A nanobody against an alphaproteobacterial transpeptidase, one mutant at a time

The surface this nanobody covers on its target, a transpeptidase from Alphaproteobacteria, combines a short strand with an exposed backbone edge, the loop that follows it, and a neighbouring hydrophobic patch bordered by basic residues.

Target sequence, possibly a single domain: MHIFVKNKNLYIDNYRLKCAIGKRGISRKKKEGDKITPQGKFKIKAILYRKDRVLLNNTKITKLVINKRMGWCDDPMSIDYNKLIIFPQKYHAEKLYRSDNIYDIVLVLNYNTSPIIKNRGSAIFIHIAKRKYESTLGCVAVSKKDLKMIVKKINKSTVVHIS

Starting nanobody: QVQLVESGGGLVQAGGSLRLSCAASGFTLSNTYFRWYRQAPGKEREWVAAIYWSGGSSYYADSVKGRFTISRDNAKNTVYLQMNSLKPEDTAVYYCNVVRQLGTLELIEYWGQGTQVTVSA

This is the structural model for those sequences.
Amino acid sequence: MHIFVKNKNLYIDNYRLKCAIGKRGISRKKKEGDKITPQGKFKIKAILYRKDRVLLNNTKITKLVINKRMGWCDDPMSIDYNKLIIFPQKYHAEKLYRSDNIYDIVLVLNYNTSPIIKNRGSAIFIHIAKRKYESTLGCVAVSKKDLKMIVKKINKSTVVHIS
Amino acid sequence: QVQLVESGGGLVQAGGSLRLSCAASGFTLSNTYFRWYRQAPGKEREWVAAIYWSGGSSYYADSVKGRFTISRDNAKNTVYLQMNSLKPEDTAVYYCNVVRQLGTLELIEYWGQGTQVTVSA
Repeated sequence: MHIFVKNKNLYIDNYRLKCAIGKRGISRKKKEGDKITPQGKFKIKAILYRKDRVLLNNTKITKLVINKRMGWCDDPMSIDYNKLIIFPQKYHAEKLYRSDNIYDIVLVLNYNTSPIIKNRGSAIFIHIAKRKYESTLGCVAVSKKDLKMIVKKINKSTVVHIS
Repeated sequence: QVQLVESGGGLVQAGGSLRLSCAASGFTLSNTYFRWYRQAPGKEREWVAAIYWSGGSSYYADSVKGRFTISRDNAKNTVYLQMNSLKPEDTAVYYCNVVRQLGTLELIEYWGQGTQVTVSA
């Protein structure tokens, strides 16, 4: 199946869903922190979720439970750049266990993972949007309701097209 | 088979020193990081110190900075915790922990059996 992200819309099956994207829009991502949502074709590597906040049954992609020690390394100096890590550790990493709800469900896209190129961008996810769909730092964000629907439909062969 | 074997615990008077060892076997160390945790009776396990195997970068919990030193010996596949100026509040079971990074999302965490450290007043 195919998911299409164009500007601030996400298309899946017959649905057109509102989404947020990086503050600097969609183009070729060149460095960590450039606020660009990377154009391209991506696979979904896994679903990360808060087991204490959401129920995700019968998914067709690997799920990982987010716990308080989990982070995503966005420090280009780290050997673990753009990888899941367990706190504490020396290098900067984004905390996955948040007080807000934006990481209650996370789809990990395979951007910059095979191979990982340092400083070319990290942590490109599809996650839950803030209430007003504020721009992201490069992720794609949709409502919690919409992301729950997406999770039910996706599988290991799903391609996410960002253009 | 992965093994972590701690040693060097014991009874020591306040102000004294101990050196804990964690001998590692059964896995490739080049992309791992080692940590020491401790758990006092009735308390949650807390982090103490960590070292990246590659490069040897180390860092510490505030409660032990300046007193404890974590180090590694590449030839022996061993991590050490040198504990100086010991206090009664350092009394705990000390655990060696290692995290292996096998890929973007593939982490494996291993724990040793623990070694008791008792610091008398």

Numbering runs sequentially along each chain rather than following an antibody scheme. All structures here, and every gain, loss or lack of change, come from computation rather than measurement.

The binder's CDR3 lies along target L84 to I86 and reaches the patch around L64 and W72, while CDR2 meets the target loop from Q89 to Y91. Mutations are always in the binder, and each mutant is made from and compared with the current lead, initially the starting nanobody.

Q: In CDR1, Y33 hydrogen-bonds to the backbone of target I86, and in CDR3, E109 forms a salt bridge with target R69. What does Y33->K + E109->V do?

A: Predicted binding is far weaker, and no reliable binding arrangement emerges. Valine cannot keep the salt bridge, and lysine adds positive charge near a lysine-rich surface. Either mutation could be responsible.

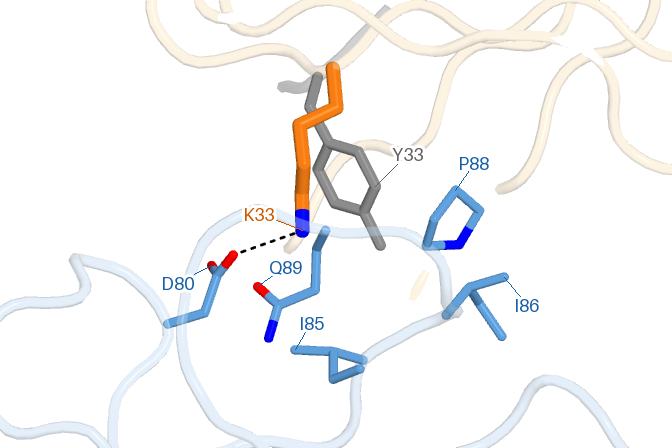
Y33->K near target D80, I86 and Q89, with the old side chain gray, the new one orange and target residues blue. Dashes in these pictures mark polar contacts in a single prediction; some don't hold up in repeat predictions, and the text doesn't count them.

Q: CDR3 residue L105 nestles against target K45, L64, W72, L84 and V108. How does L105->F fare?

A: It ranks lower. Phenylalanine reaches target A46 and L48 but loses L84. Binder Y33 gains contacts with target Q89 and K90, and binder Y37 with target R69, suggesting that the larger ring shifts the whole nanobody to make room.

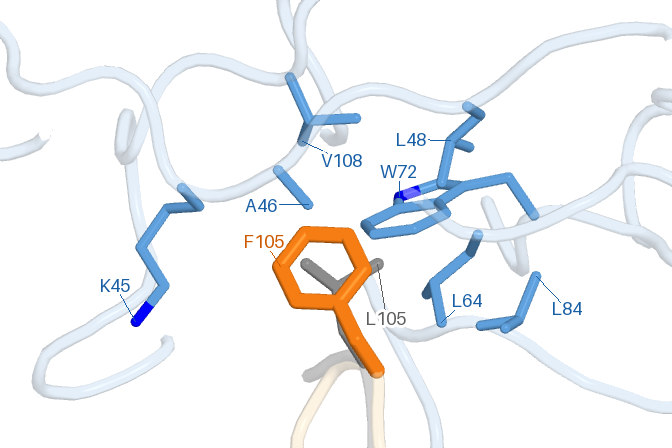
L105->F among target K45, A46, L48, L64, W72, L84 and V108.

Q: In CDR3, Q101 rests against target K83 and hydrogen-bonds to the backbone of L84, while G103 only grazes K83. What follows from Q101->E + G103->K?

A: The pair is predicted to impair binding greatly, leaving the binder's placement uncertain. Glutamate lacks glutamine's hydrogen-bond donor, and the lysine could repel target K83, but their effects cannot be separated.

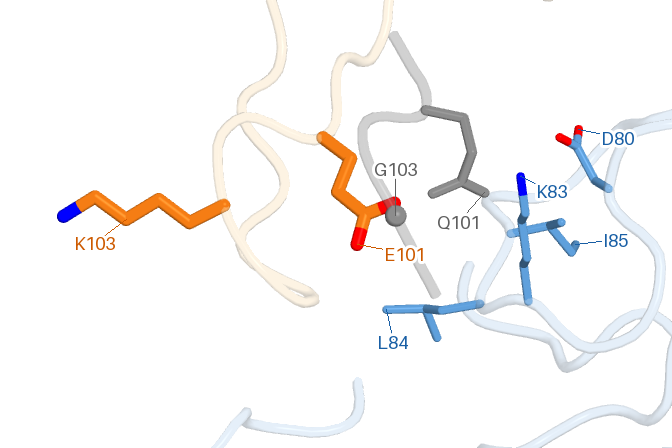
Q101->E + G103->K, laid onto the earlier complex, near target D80, K83, L84 and I85.

Q: With Q101 at the target's L84 backbone and L105 in its hydrophobic patch, what about Q101->H + L105->K?

A: This mutant is expected to be a much weaker binder and has no dependable fit. Burying a charge near target K45 is probably costly, and histidine may miss the backbone bond. Neither is isolated here.

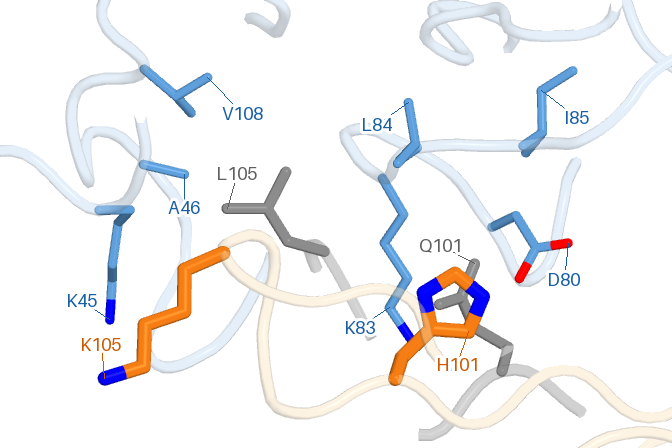
Q101->H + L105->K near target K45, A46, K83, L84 and V108.

Q: G103 makes only glancing contact with target K83. What is the effect of adding a methyl group with G103->A?

A: Predicted binding is weaker. Alanine makes no lasting contact, binder Q101 leaves target K83, and binder T104 loses both W72 and its backbone bond to L84. Binder V99 and E106 newly touch target I86 and L64, respectively. Glycine may permit a loop shape that alanine disfavors.

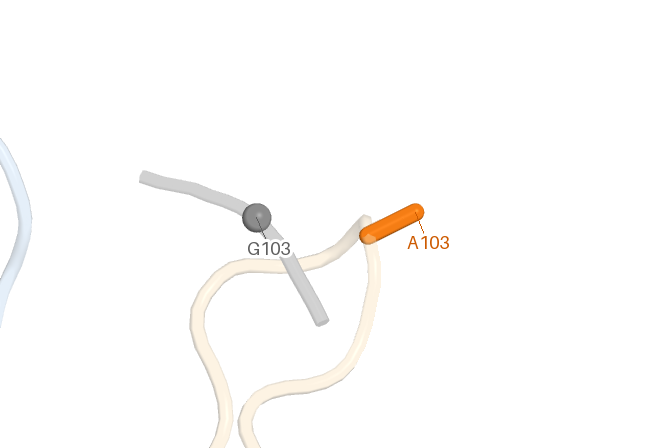
G103->A, with the old binder laid onto the new arrangement and no target residue near enough to draw.

Q: L105 lies against target L64, W72 and L84. How does the small, polar replacement L105->S compare?

A: It ranks far lower, with no convincing complex. Serine probably leaves the patch poorly covered and puts a hydroxyl among nonpolar groups.

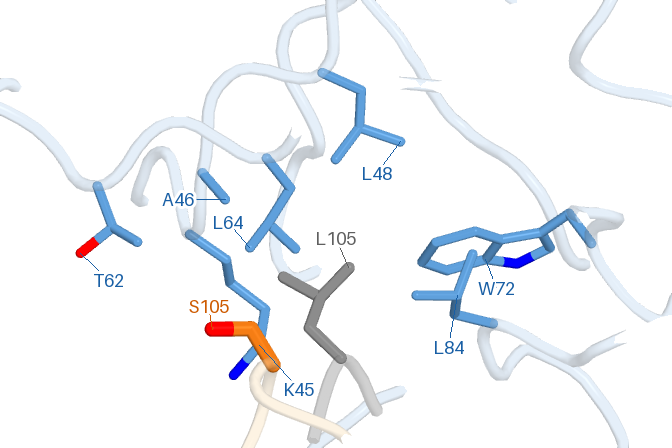
L105->S, laid onto the earlier complex, near target A46, L64, W72 and L84.

Q: CDR3 residue L107 covers target L84, I85 and I86. What happens with L107->R?

A: It is predicted to impair binding severely, and the nanobody cannot be placed with confidence. These aliphatic side chains suit leucine and probably offer nothing to offset burying arginine's charge.

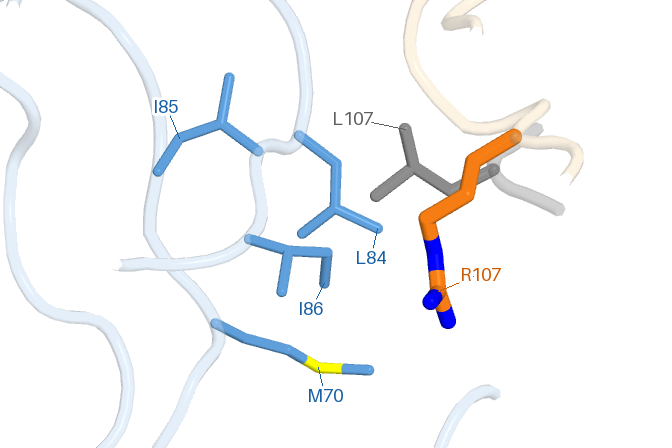
L107->R beside target M70, L84, I85 and I86.

Q: Y33 bonds to the target's I86 backbone, and G103 brushes K83. Where does Y33->K + G103->A rank?

A: It ranks lower. K33 forms a salt bridge with target D80, but A103 has no lasting contact and CDR3 rearranges just as it does with G103->A alone. That this mutant still docks with K33 hints that losing E109 hurt the earlier lysine mutant.

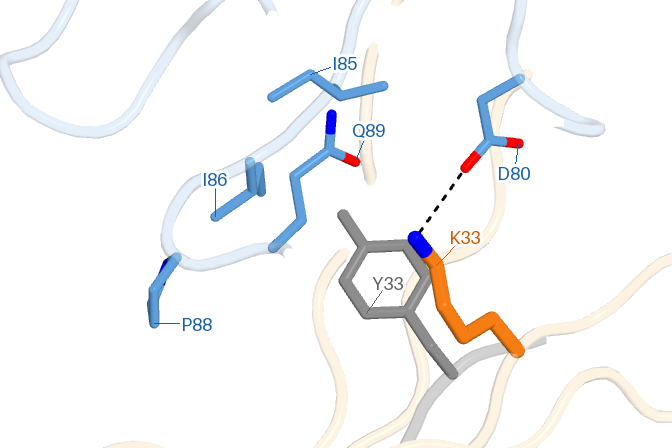
Y33->K near target D80, I85, I86, P88 and Q89.

Q: What if Y33, with its hydrogen bond to the target's I86 backbone, is changed alone by Y33->N?

A: Predicted binding is much stronger, and this becomes the current lead. N33 has no persistent target contact, while binder V99 now leans on target I86. Removing the ring may let the surfaces settle together. However, the V99 contact also appears in the lower-ranked G103->A mutants, so it is not a full explanation.

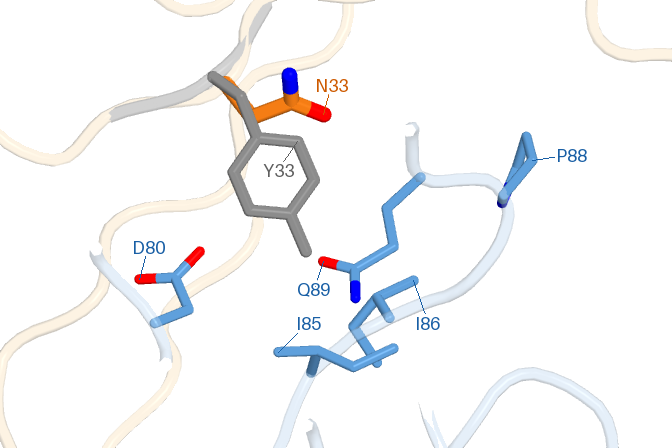
Y33->N near target D80, I85, I86, P88 and Q89.

Q: On the lead carrying N33, L105 touches target K45, L64, W72, L84 and V108. What does L105->P do?

A: It is predicted to improve binding and is carried forward. Proline gives up target V108, adds A46 and keeps the rest. Binder T104 trades its backbone bond with target L84 and its packing against K45 for hydrogen bonds to K45 and the N82 backbone. A compact nonpolar ring may fit the patch while steadying the loop.

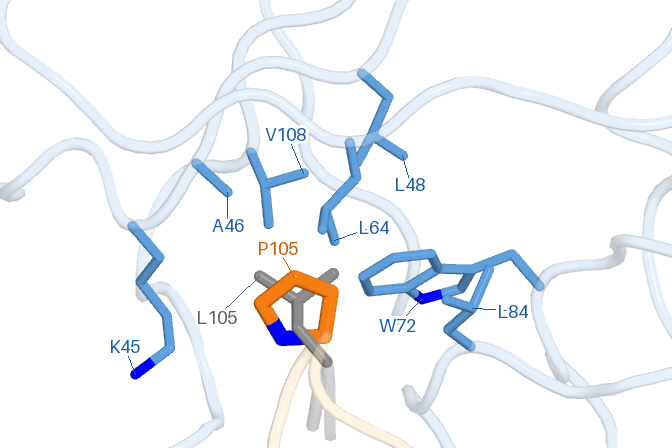
L105->P among target K45, A46, L48, L64, W72, L84 and V108.

Q: CDR3 residue I108 has no regular contact with the target. What comes of I108->E?

A: The mutant ranks far lower. Glutamate makes no lasting contact either, and binder S57, over in CDR2, loses its hydrogen bond to target K90. The contacts do not explain so large a drop; isoleucine may support the shape of CDR3.

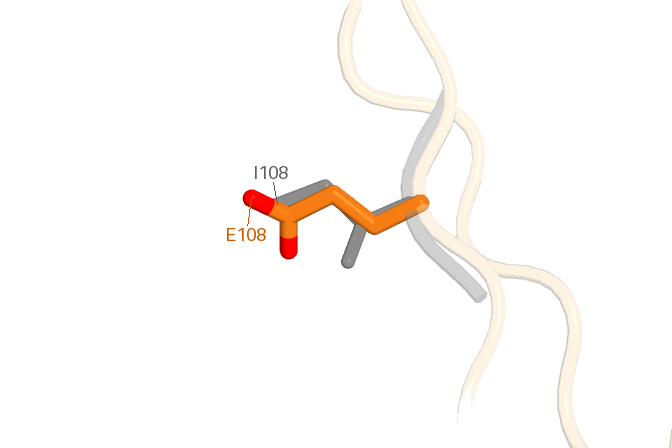
I108->E, with no target residue close enough to be shown.

Q: In the current lead, Q101 touches target D80 and K83 and bonds to the L84 backbone. How does Q101->R fare?

A: Predicted binding is far weaker, without a trustworthy docking arrangement. Arginine might pair with D80, but it is longer and brings positive charge beside K83. Glutamine's size and neutral amide seem to suit this site, consistent with the glutamate and histidine double mutants.

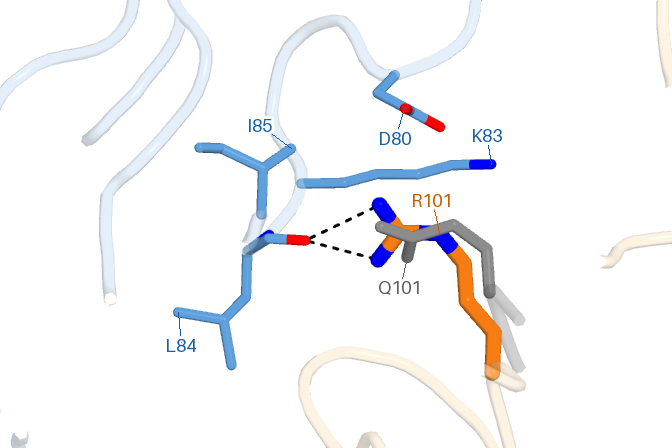
Q101->R near target D80, K83, L84 and I85.

Q: In CDR2, Y59 lies across target P88, Q89 and K90 and hydrogen-bonds to the P88 backbone. What is the result of Y59->D?

A: A much weaker binder is expected. Aspartate holds no contact, even with K90. Binder R35 loses its bond to the target's F87 backbone, binder Y52 leaves I79 and gains Q89, and binder Y37 meets R69. The tyrosine probably braces the nanobody against this loop.

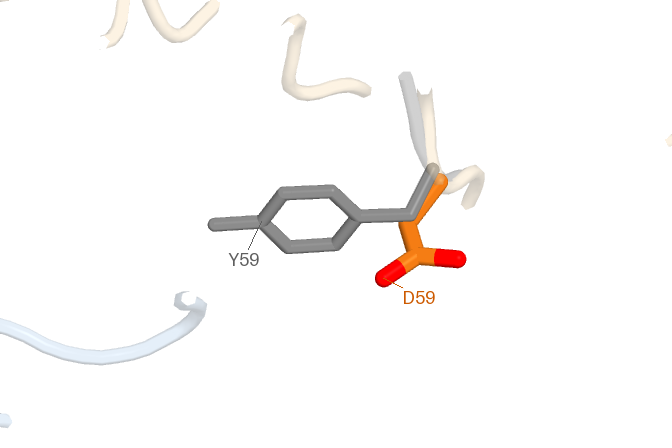
Y59->D, with the old binder laid onto the new arrangement and no target residue within drawing range.

Q: P105 sits against target K45, A46, L64, W72 and L84. What about P105->G?

A: It is predicted to impair binding sharply, and no well-defined complex remains. Glycine removes both nonpolar surface and backbone restraint. Together with the other substitutions here, this suggests a preference for a medium-sized nonpolar residue.

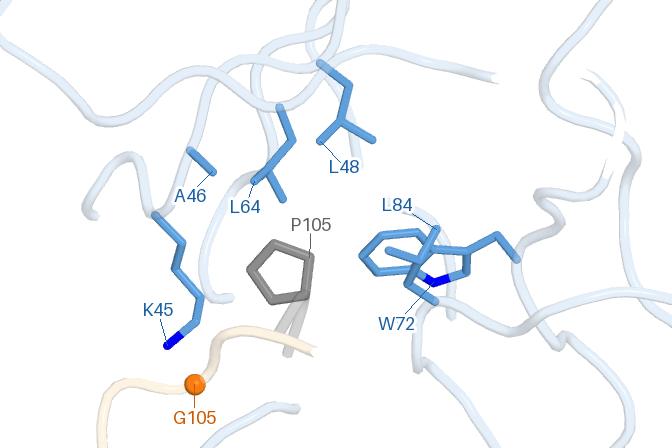
P105->G, laid onto the earlier complex, near target K45, A46, L64, W72 and L84.

Q: G55 in CDR2 has no stable target contact. T104 in CDR3 touches target W72 and T113, bonds to the N82 backbone, and bonds through its own backbone to K45. How does G55->T + T104->V compare?

A: It ranks higher, and both mutations are kept. T55 also has no stable contact. V104 loses the N82 bond, keeps the other contacts and adds packing against K45. A methyl may suit these surroundings better than a hydroxyl, but neither mutation is tested alone, so neither can be credited.

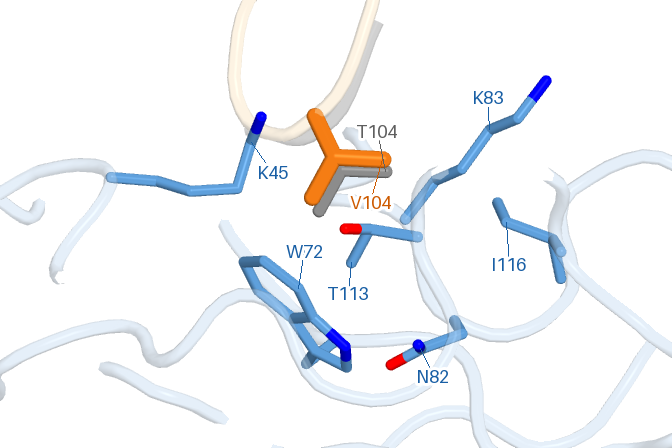
T104->V among target K45, W72, N82, K83, T113 and I116.

The best design overall carries Y33->N + G55->T + T104->V + L105->P. It ranks far higher than the start, and its interface is predicted with confidence.

Final nanobody: QVQLVESGGGLVQAGGSLRLSCAASGFTLSNTNFRWYRQAPGKEREWVAAIYWSTGSSYYADSVKGRFTISRDNAKNTVYLQMNSLKPEDTAVYYCNVVRQLGVPELIEYWGQGTQVTVSA

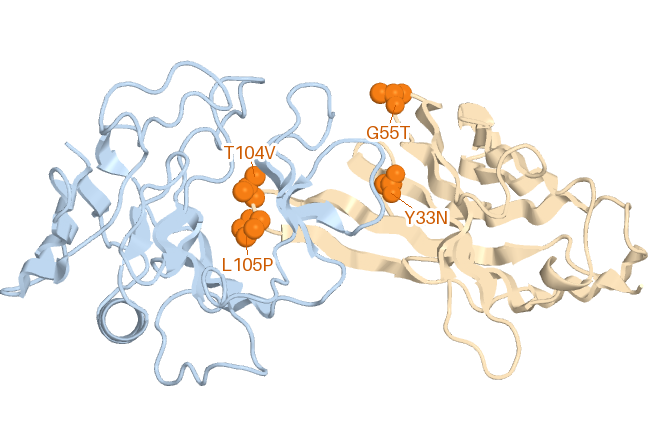
The whole final complex, with the target pale blue, the binder pale orange and side chains that differ from the start as orange spheres.

For this target, the predictions favor nonpolar cover for the hydrophobic surfaces: a compact proline at binder position 105 against target A46, L64 and W72, and leucine at 107 across L84 to I86, with binder V104 and V99 alongside. They also favor a neutral glutamine at 101 for the target's L84 backbone, tyrosine at 59 against P88 to K90, and the smaller asparagine over tyrosine at 33. Binder R35, W47, Y52 and S57 complete the contacts from target I86 to Y91 but are never varied, and E109, which pairs with target R69, is changed only in combination.

The predictions argue against phenylalanine, serine or glycine at 105, arginine at 101 or 107, and aspartate at 59. They also favor keeping G103 and I108, which may shape CDR3 despite making little or no contact with the target.